Designing a minibinder against cyanophycinase

The binder covers a surface of Paraburkholderia cyanophycinase made of largely hydrophobic strands, bordered by helices and by loops rich in polar residues.

Target sequence: MARDDSLGSVDGVFLIGSDPARLSETLSATPIAQQIIRRNAKGMPVAGVSAGAAFLPRQMIAAGKSGTTPRADIVELAPGLCLIDKLVIDQHFRHQDRLGRMLMALTYNPDAIGIGLDEDTAAFIGPDQKLQVMGTGGITVVDTSQLQHSAIHPDRRHAPVSMIGLHLDILVEGNVYDMSAHLASIGH

Starting binder, 66 residues: MSEKEKNKKKLLVRLIIDDPEDLAPIMYGWNSKEQAKEFFKLGKEVVKKLKSGEIKPGDTIEKKIK

This is the structural model for those sequences.
């Protein structure tokens, strides 16, 4: 691909990739990334596919291990595109058993909501801060805003991390999640 | 008919690795559910064309929306 400092006259952007760290290295702090952010603030839709979805928030899961149990060494975070605040997004979520690394990402980013995307499934987030689900799989929403207890042991990186008071919603096509209210609904 | 509805619309596709196995797009900041649905359909088409080799990483895809 040739050097391109301009987004051009487009009506939308798709970010597609398999490696979030690679997307960050390629796009972060570039003129095209700045134009994407600026144009999205004025209403241009932006979509991320697979790793491109994980890259959209302020903080992204750049690498991590599979497994349900949260452990301090299970996840590596890196700056994302910062197109959307207060989310952490992960992909291939239930198929690859990625709940543990999502939980750790939220422990490090406690003001965020976690969004786990399954295959062939889309989450549409509009300016009203409502997430709508389309496709054949599910979206897992992880909410730690009511967490009663969590502890990280910095000198015991392999030890499980206790988290008490988690809220999970499994959403399917048609369902809606209100990110401002932290509340899921059936939709229609 | 608005000027936006008459003009050809382009979608910039940035691809680091050209073999995604599935599609899970996030749409942020769209103006309407209709626009979001059109971009989801286009995204599925883009992934199929990437897998078949019809388009390549770094291509700019031009598609008339609506």

All structures and binding outcomes here are computed, not measured. Each design is compared with the parent sequence, the best one so far. Residues belong to the binder unless identified as the target's.

Would dropping the design with Ala24 to Glu and Gly43 to Ala mean missing a better binder?

Result: No, predicted binding is about the same, so the parent sequence stays. The starting binder has no reliable placement for comparison. Glu24 hydrogen-bonds to target His92 but lies near the like-charged target Glu119, while Ala43, in the second helix, meets target Phe14.

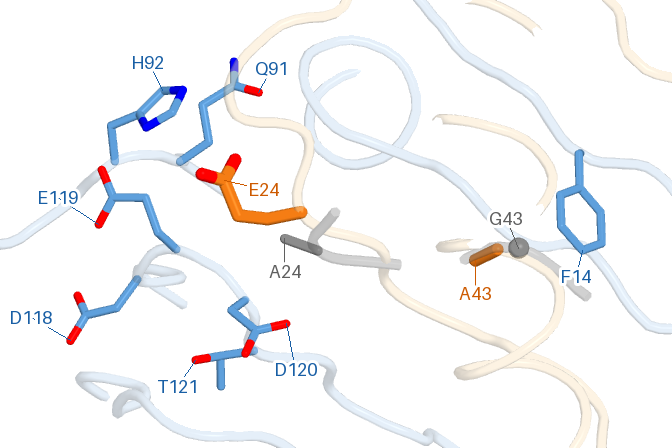
Ala24 to Glu and Gly43 to Ala, old side chains gray and new ones orange, with target Phe14, His92 and Glu119 in blue. Here and below, any dashes link polar atoms that lie close in one sampled model; the discussion ignores those that don't recur across predictions.

Is Ile16 to Phe, with Asp22 to Glu and Ile26 to Val, an improvement or a regression?

Result: A predicted improvement, and the new parent sequence. Phe16 in the first strand and Val26 in the second form backbone hydrogen bonds with target Ile16 and Gly48, respectively. Val26 nestles among target Ala53, Leu56, Ile89 and Leu117, and loop residue Glu22 touches target Glu119. No single mutation can be credited.

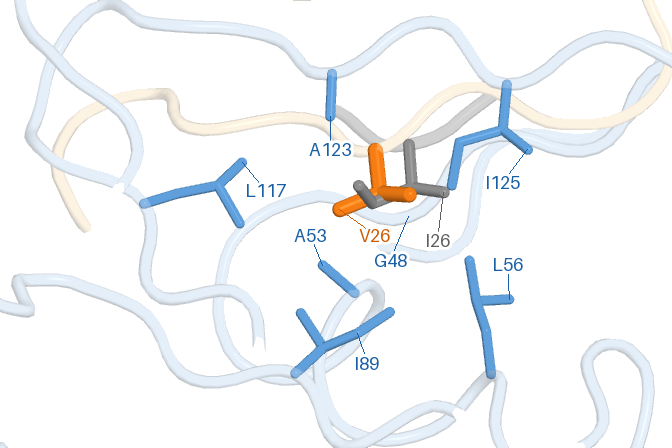
Ile26 to Val, with target Ala53, Leu56, Ile89 and Leu117.

What do Pro20 to Ala, Leu23 to Ala, Met27 to Leu and Trp30 to Leu do to binding?

Result: They greatly enhance predicted binding and are carried forward. Leu27 keeps the backbone bonds to target Ala123 and Ile125, and loop residue Leu30 reaches target Pro45 in addition to Phe124. Both alanines only graze the target, but Pro25 gains contact with target Phe14 and Val49, so the second strand may settle better.

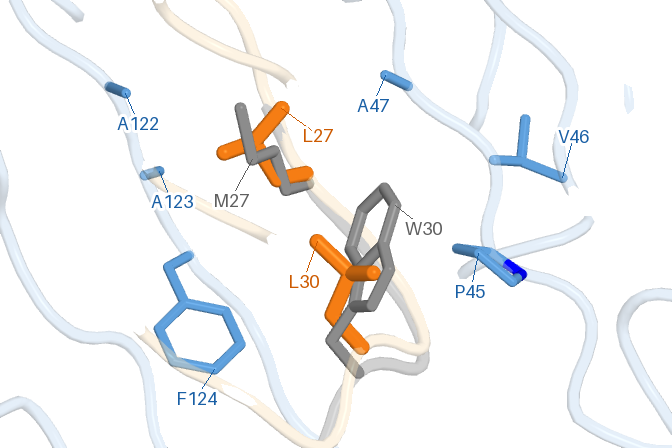
Met27 to Leu and Trp30 to Leu, with target Pro45, Ala123 and Phe124.

Would binding be better or worse after Glu22 to His, Tyr28 to Leu, Lys33 to Phe and Phe39 to Val?

Result: Much worse, by prediction, so the parent sequence stays. In the second strand, Leu28 loses tyrosine's contacts with target Asn40 and Ile84 and its hydrogen bond to the target Leu83 backbone. In the helix, Val39 gives up target Pro45 and Ala47. Losing these rings may outweigh the extra packing of Phe33.

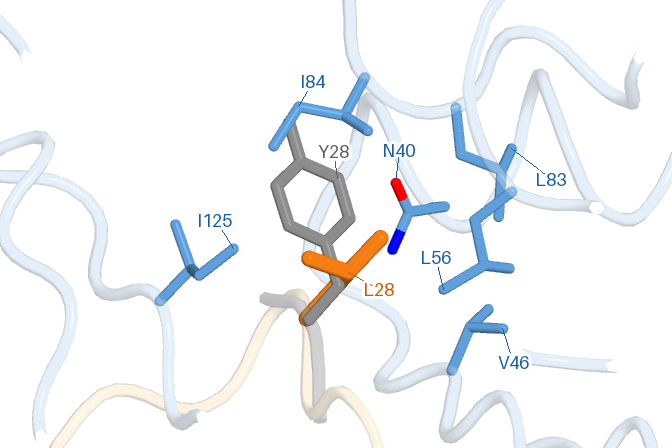
Tyr28 to Leu, with target Asn40, Leu83, Ile84 and Ile125.

Is binding diminished by Glu22 to Gln, Leu30 to Ala and Ser32 to Gly?

Result: Yes, predicted binding is greatly diminished, and these loop mutations are discarded. Gln22 loses the hydrogen bond to target His92, and Ala30 lacks leucine's packing against target Pro45 and Phe124. Glycine may also loosen the loop.

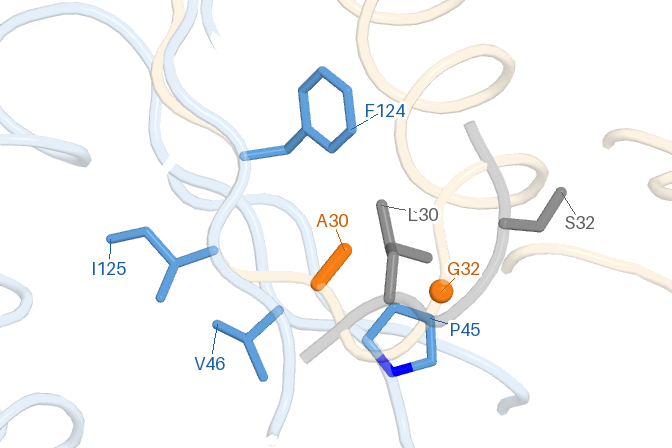
Leu30 to Ala and Ser32 to Gly, with target Pro45 and Phe124.

Are Leu12 to Lys, Ala24 to Glu and Pro25 to Val likely to strengthen binding?

Result: Yes, predicted binding improves, making this the parent sequence. Lys12 keeps leucine's contacts. Where Ala24 touched only target Leu117, Glu24 adds hydrogen bonds to target Ser50 and His92. Val25 gains a backbone bond to target Thr121, plausibly through the amide hydrogen that proline lacks. Glu24 earlier appeared in a neutral design, so any benefit from it may depend on context.

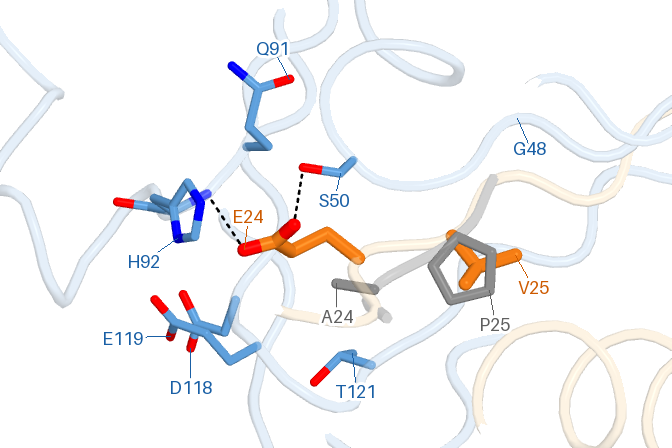
Ala24 to Glu and Pro25 to Val, with target Ser50, His92 and Thr121.

Would passing over Leu15 to Glu, Asp18 to Thr, Tyr28 to Trp and Gly29 to Asp mean missing a better binder?

Result: No, predicted binding declines steeply, so the design is dropped. Thr18 loses the salt bridge to target Arg22. Glu15 puts a charge where leucine lay against target Phe14, probably a poor match. Trp28 retains most of tyrosine's partners.

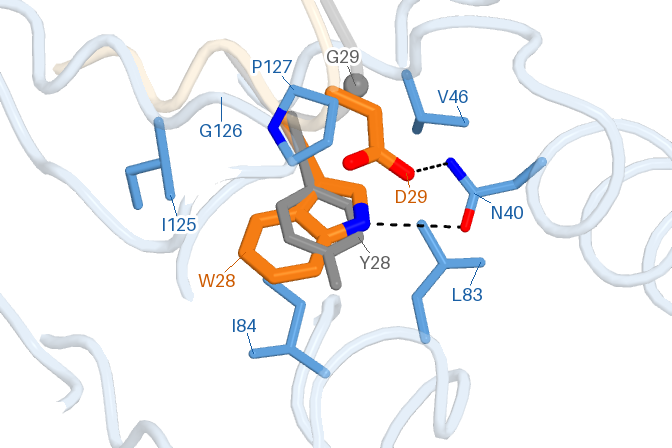
Tyr28 to Trp and Gly29 to Asp, with target Asn40, Leu83 and Ile125.

Do Leu15 to Ile, Ala23 to Ser, Val26 to Ala and Leu42 to Ala amount to an improvement or a regression?

Result: A large predicted regression, and none is kept. Ala26 holds its backbone bond but no longer reaches target Leu56, Ile89 or Leu117, and Ile15 only brushes target Phe14. Lost hydrophobic packing is the likely cost.

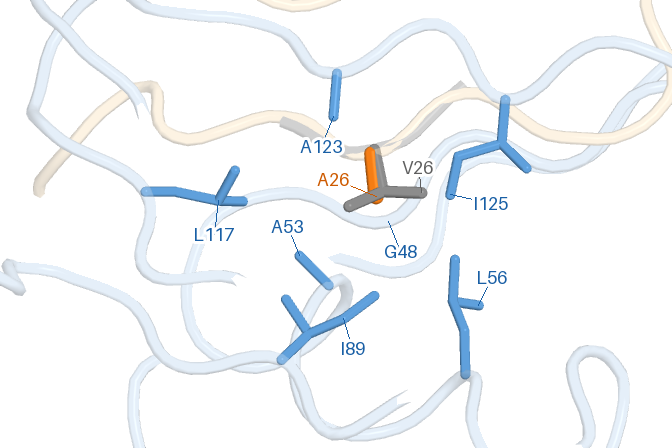
Val26 to Ala, with target Ala53, Leu56, Ile89 and Leu117.

How do Asp19 to Gln, Glu24 to His and Lys44 to Asn affect binding?

Result: They severely impair predicted binding and are set aside. Gln19 loses the loop's backbone bonds to target Gly17 and Ser18. His24 keeps hold of target His92 but lacks the side-chain bond to target Ser50, and Asn44 forfeits the helix's salt bridge to target Asp120. Any of these losses could matter.

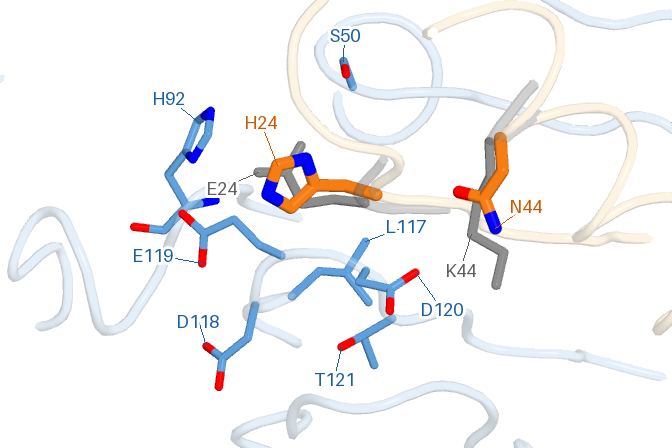
Glu24 to His and Lys44 to Asn, with target Ser50, His92 and Asp120.

Would the binder do better or worse after Phe16 to Tyr and Asp18 to Gln?

Result: Better, by prediction, and both join the parent sequence. Tyr16 keeps phenylalanine's contacts with target Leu7, Val13, Leu15 and Ile32. Gln18 trades the salt bridge with target Arg22 for hydrogen bonds to target Ser18 and the target Asp19 backbone. An amide, able to both donate and accept, may suit this polar loop.

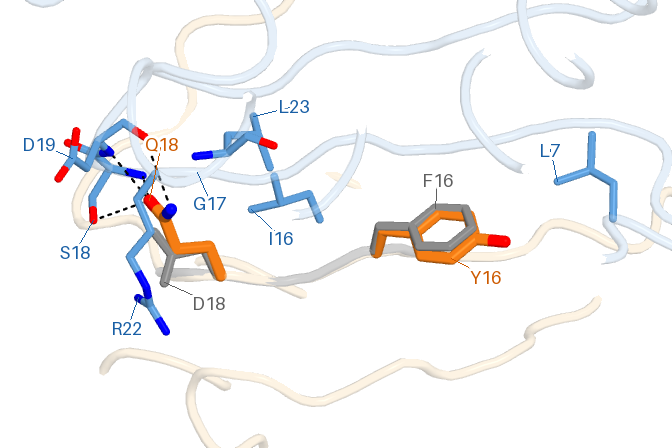
Phe16 to Tyr and Asp18 to Gln, with target Leu7, Ser18, Asp19 and Arg22.

Is binding diminished in the design with Tyr16 to Phe and Lys63 to Val?

Result: Yes, predicted binding is diminished, so the parent sequence stays. Position 16 keeps the same partners, and position 63, in the third strand, has no stable target contact before or after. The contacts do not explain the decline.

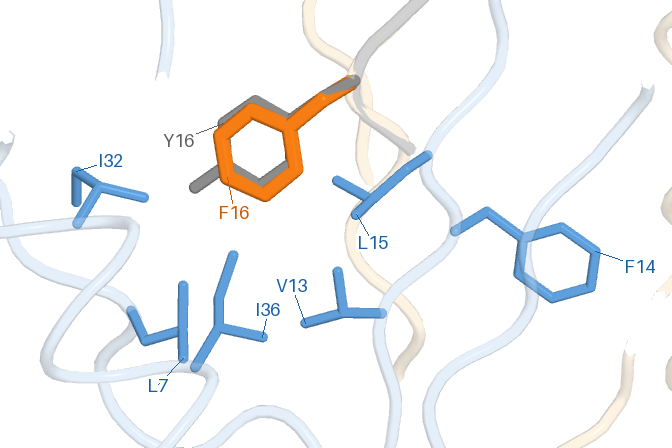
Tyr16 to Phe, with target Leu7, Val13, Leu15 and Ile32.

Are Tyr16 to Phe, Glu22 to Leu and Phe40 to Tyr likely to strengthen binding?

Result: No, they are predicted to weaken it greatly and are discarded. Phe16 adds contacts, but Leu22 loses glutamate's packing with target His92 and Glu119, and Tyr40 in the helix loses target Asp120 and Thr121. Leucine may fit its polar surroundings poorly, and the hydroxyl at 40 may displace the ring.

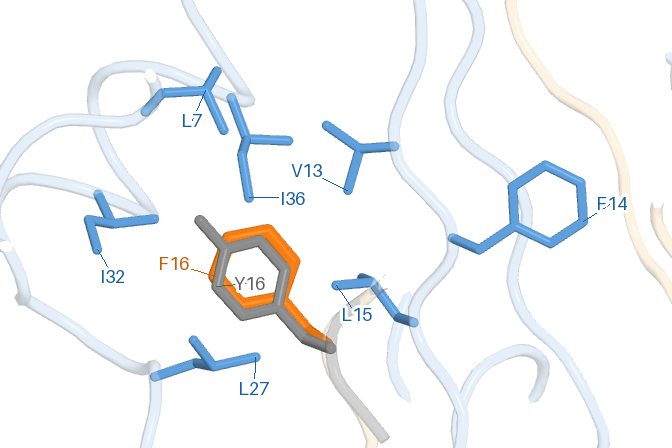
Tyr16 to Phe, with target Leu15, Leu27, Ile32 and Ile36.

Would leaving out Glu24 to Gln, Ala36 to Val and Phe39 to Val mean missing a better binder?

Result: No, predicted binding falls sharply, so they are left out. Gln24 removes the like-charge pairing with target Glu119 but loses hydrogen bonds to target Ser50 and the target His92 backbone. Val36 keeps alanine's partners, while Val39 again loses target Pro45.

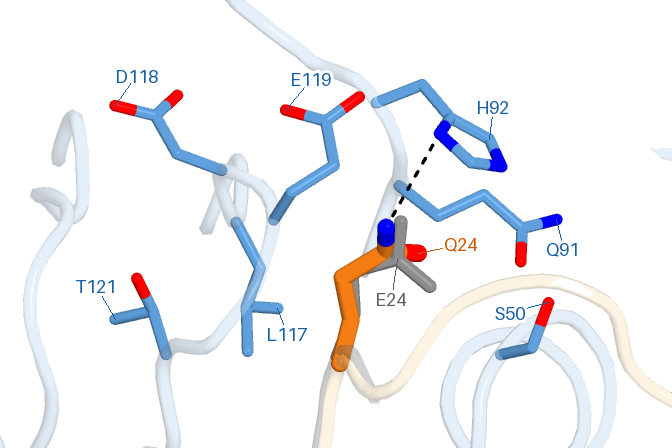
Glu24 to Gln, with target Ser50, His92 and Glu119.

Is Tyr16 to Phe, with Lys33 to Ile and Leu42 to Val, an improvement or a regression?

Result: Neither; predicted binding is on par, and the parent sequence stays. Positions 16 and 42 keep their partners. Ile33 rests against target Phe124, Gln132 and Met134, a patch lysine only skimmed, which might offset a cost elsewhere.

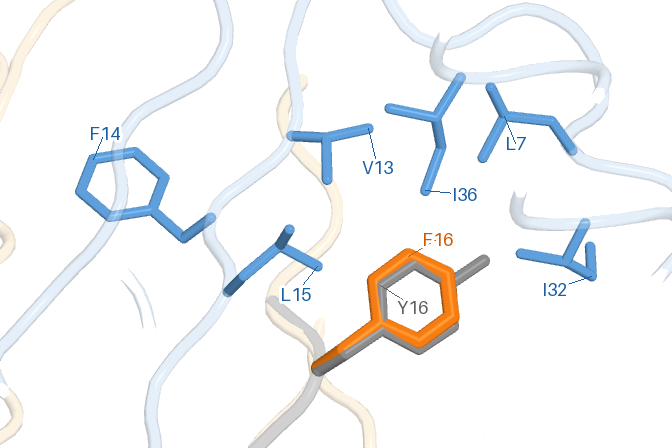
Tyr16 to Phe, with target Leu7, Val13, Leu15 and Ile32.

What do Val13 to His, Val25 to Leu and Glu62 to Val do to binding?

Result: They strongly impair predicted binding and are not kept. His13 and Leu25 retain the old partners, and Val62 loses only a faint touch. Elsewhere, Lys12 and Gln18 lose hydrogen bonds to target Ser9 and Ser18, respectively, but the contacts do not clearly explain so large a drop.

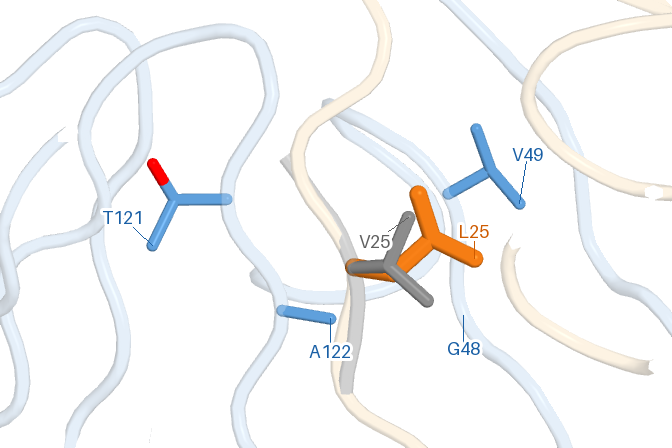
Val25 to Leu, with target Val49, Thr121 and Ala122.

Would binding be better or worse after Asp19 to Leu, Phe39 to Trp, Val47 to Tyr and Glu62 to Leu?

Result: Far worse, by prediction, so the parent sequence stays. The binder can no longer be placed reliably, leaving the cause unclear. Previously, Asp19 paired with target Gly17 and Ser18, and Phe39 lay against target Phe14 and Pro45, where tryptophan may be too bulky.

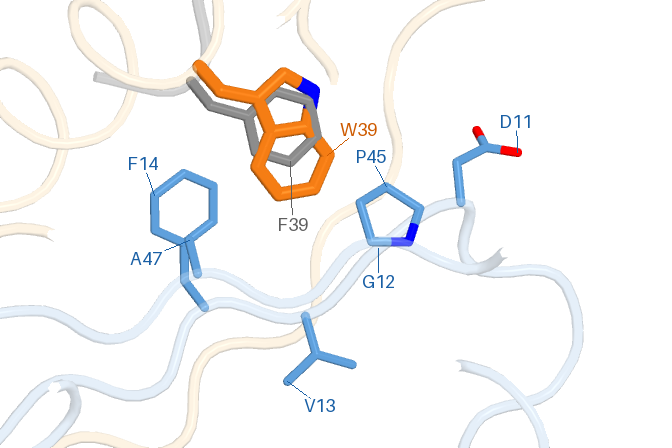
Phe39 to Trp, with target Phe14, Pro45 and Ala47.

The best design overall is the one that introduced Tyr16 and Gln18, and it is predicted to bind far better than the start. It also carries Lys12, Ala20, Glu22, Ala23, Glu24, Val25, Val26, Leu27 and Leu30.

Final sequence: MSEKEKNKKKLKVRLYIQDAEEAEVVLYGLNSKEQAKEFFKLGKEVVKKLKSGEIKPGDTIEKKIK

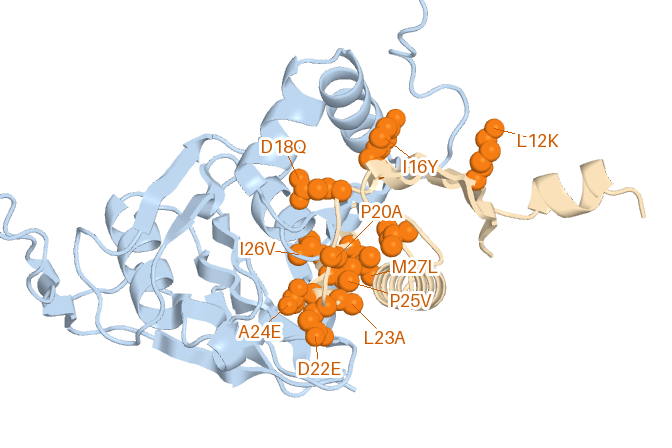
The whole final complex, with the target pale blue, the binder pale orange and side chains that differ from the start as orange spheres.

The predictions favor two binder strands that pair with the target's backbone, one along target residues 11 to 16 and the other between target residues 46 to 50 and 120 to 125. These strands carry Tyr16 and Tyr28 on mostly hydrophobic patches, Leu15 against target Phe14, and compact valines at 25 and 26. Leu30, Phe39 and Phe40 extend the nonpolar cover. At the target's loops, the favored side chains are polar: Gln18 by target Ser18, Glu22 and Glu24 by target His92, and Lys44 opposite target Asp120.

Because mutations came in groups, the warnings are inferences. The predictions disfavor designs that shrink positions 26, 28, 30 or 39, enlarge the rings at 39 or 40, put a charge at 15, or replace Asp19, Glu22, Glu24 or Lys44.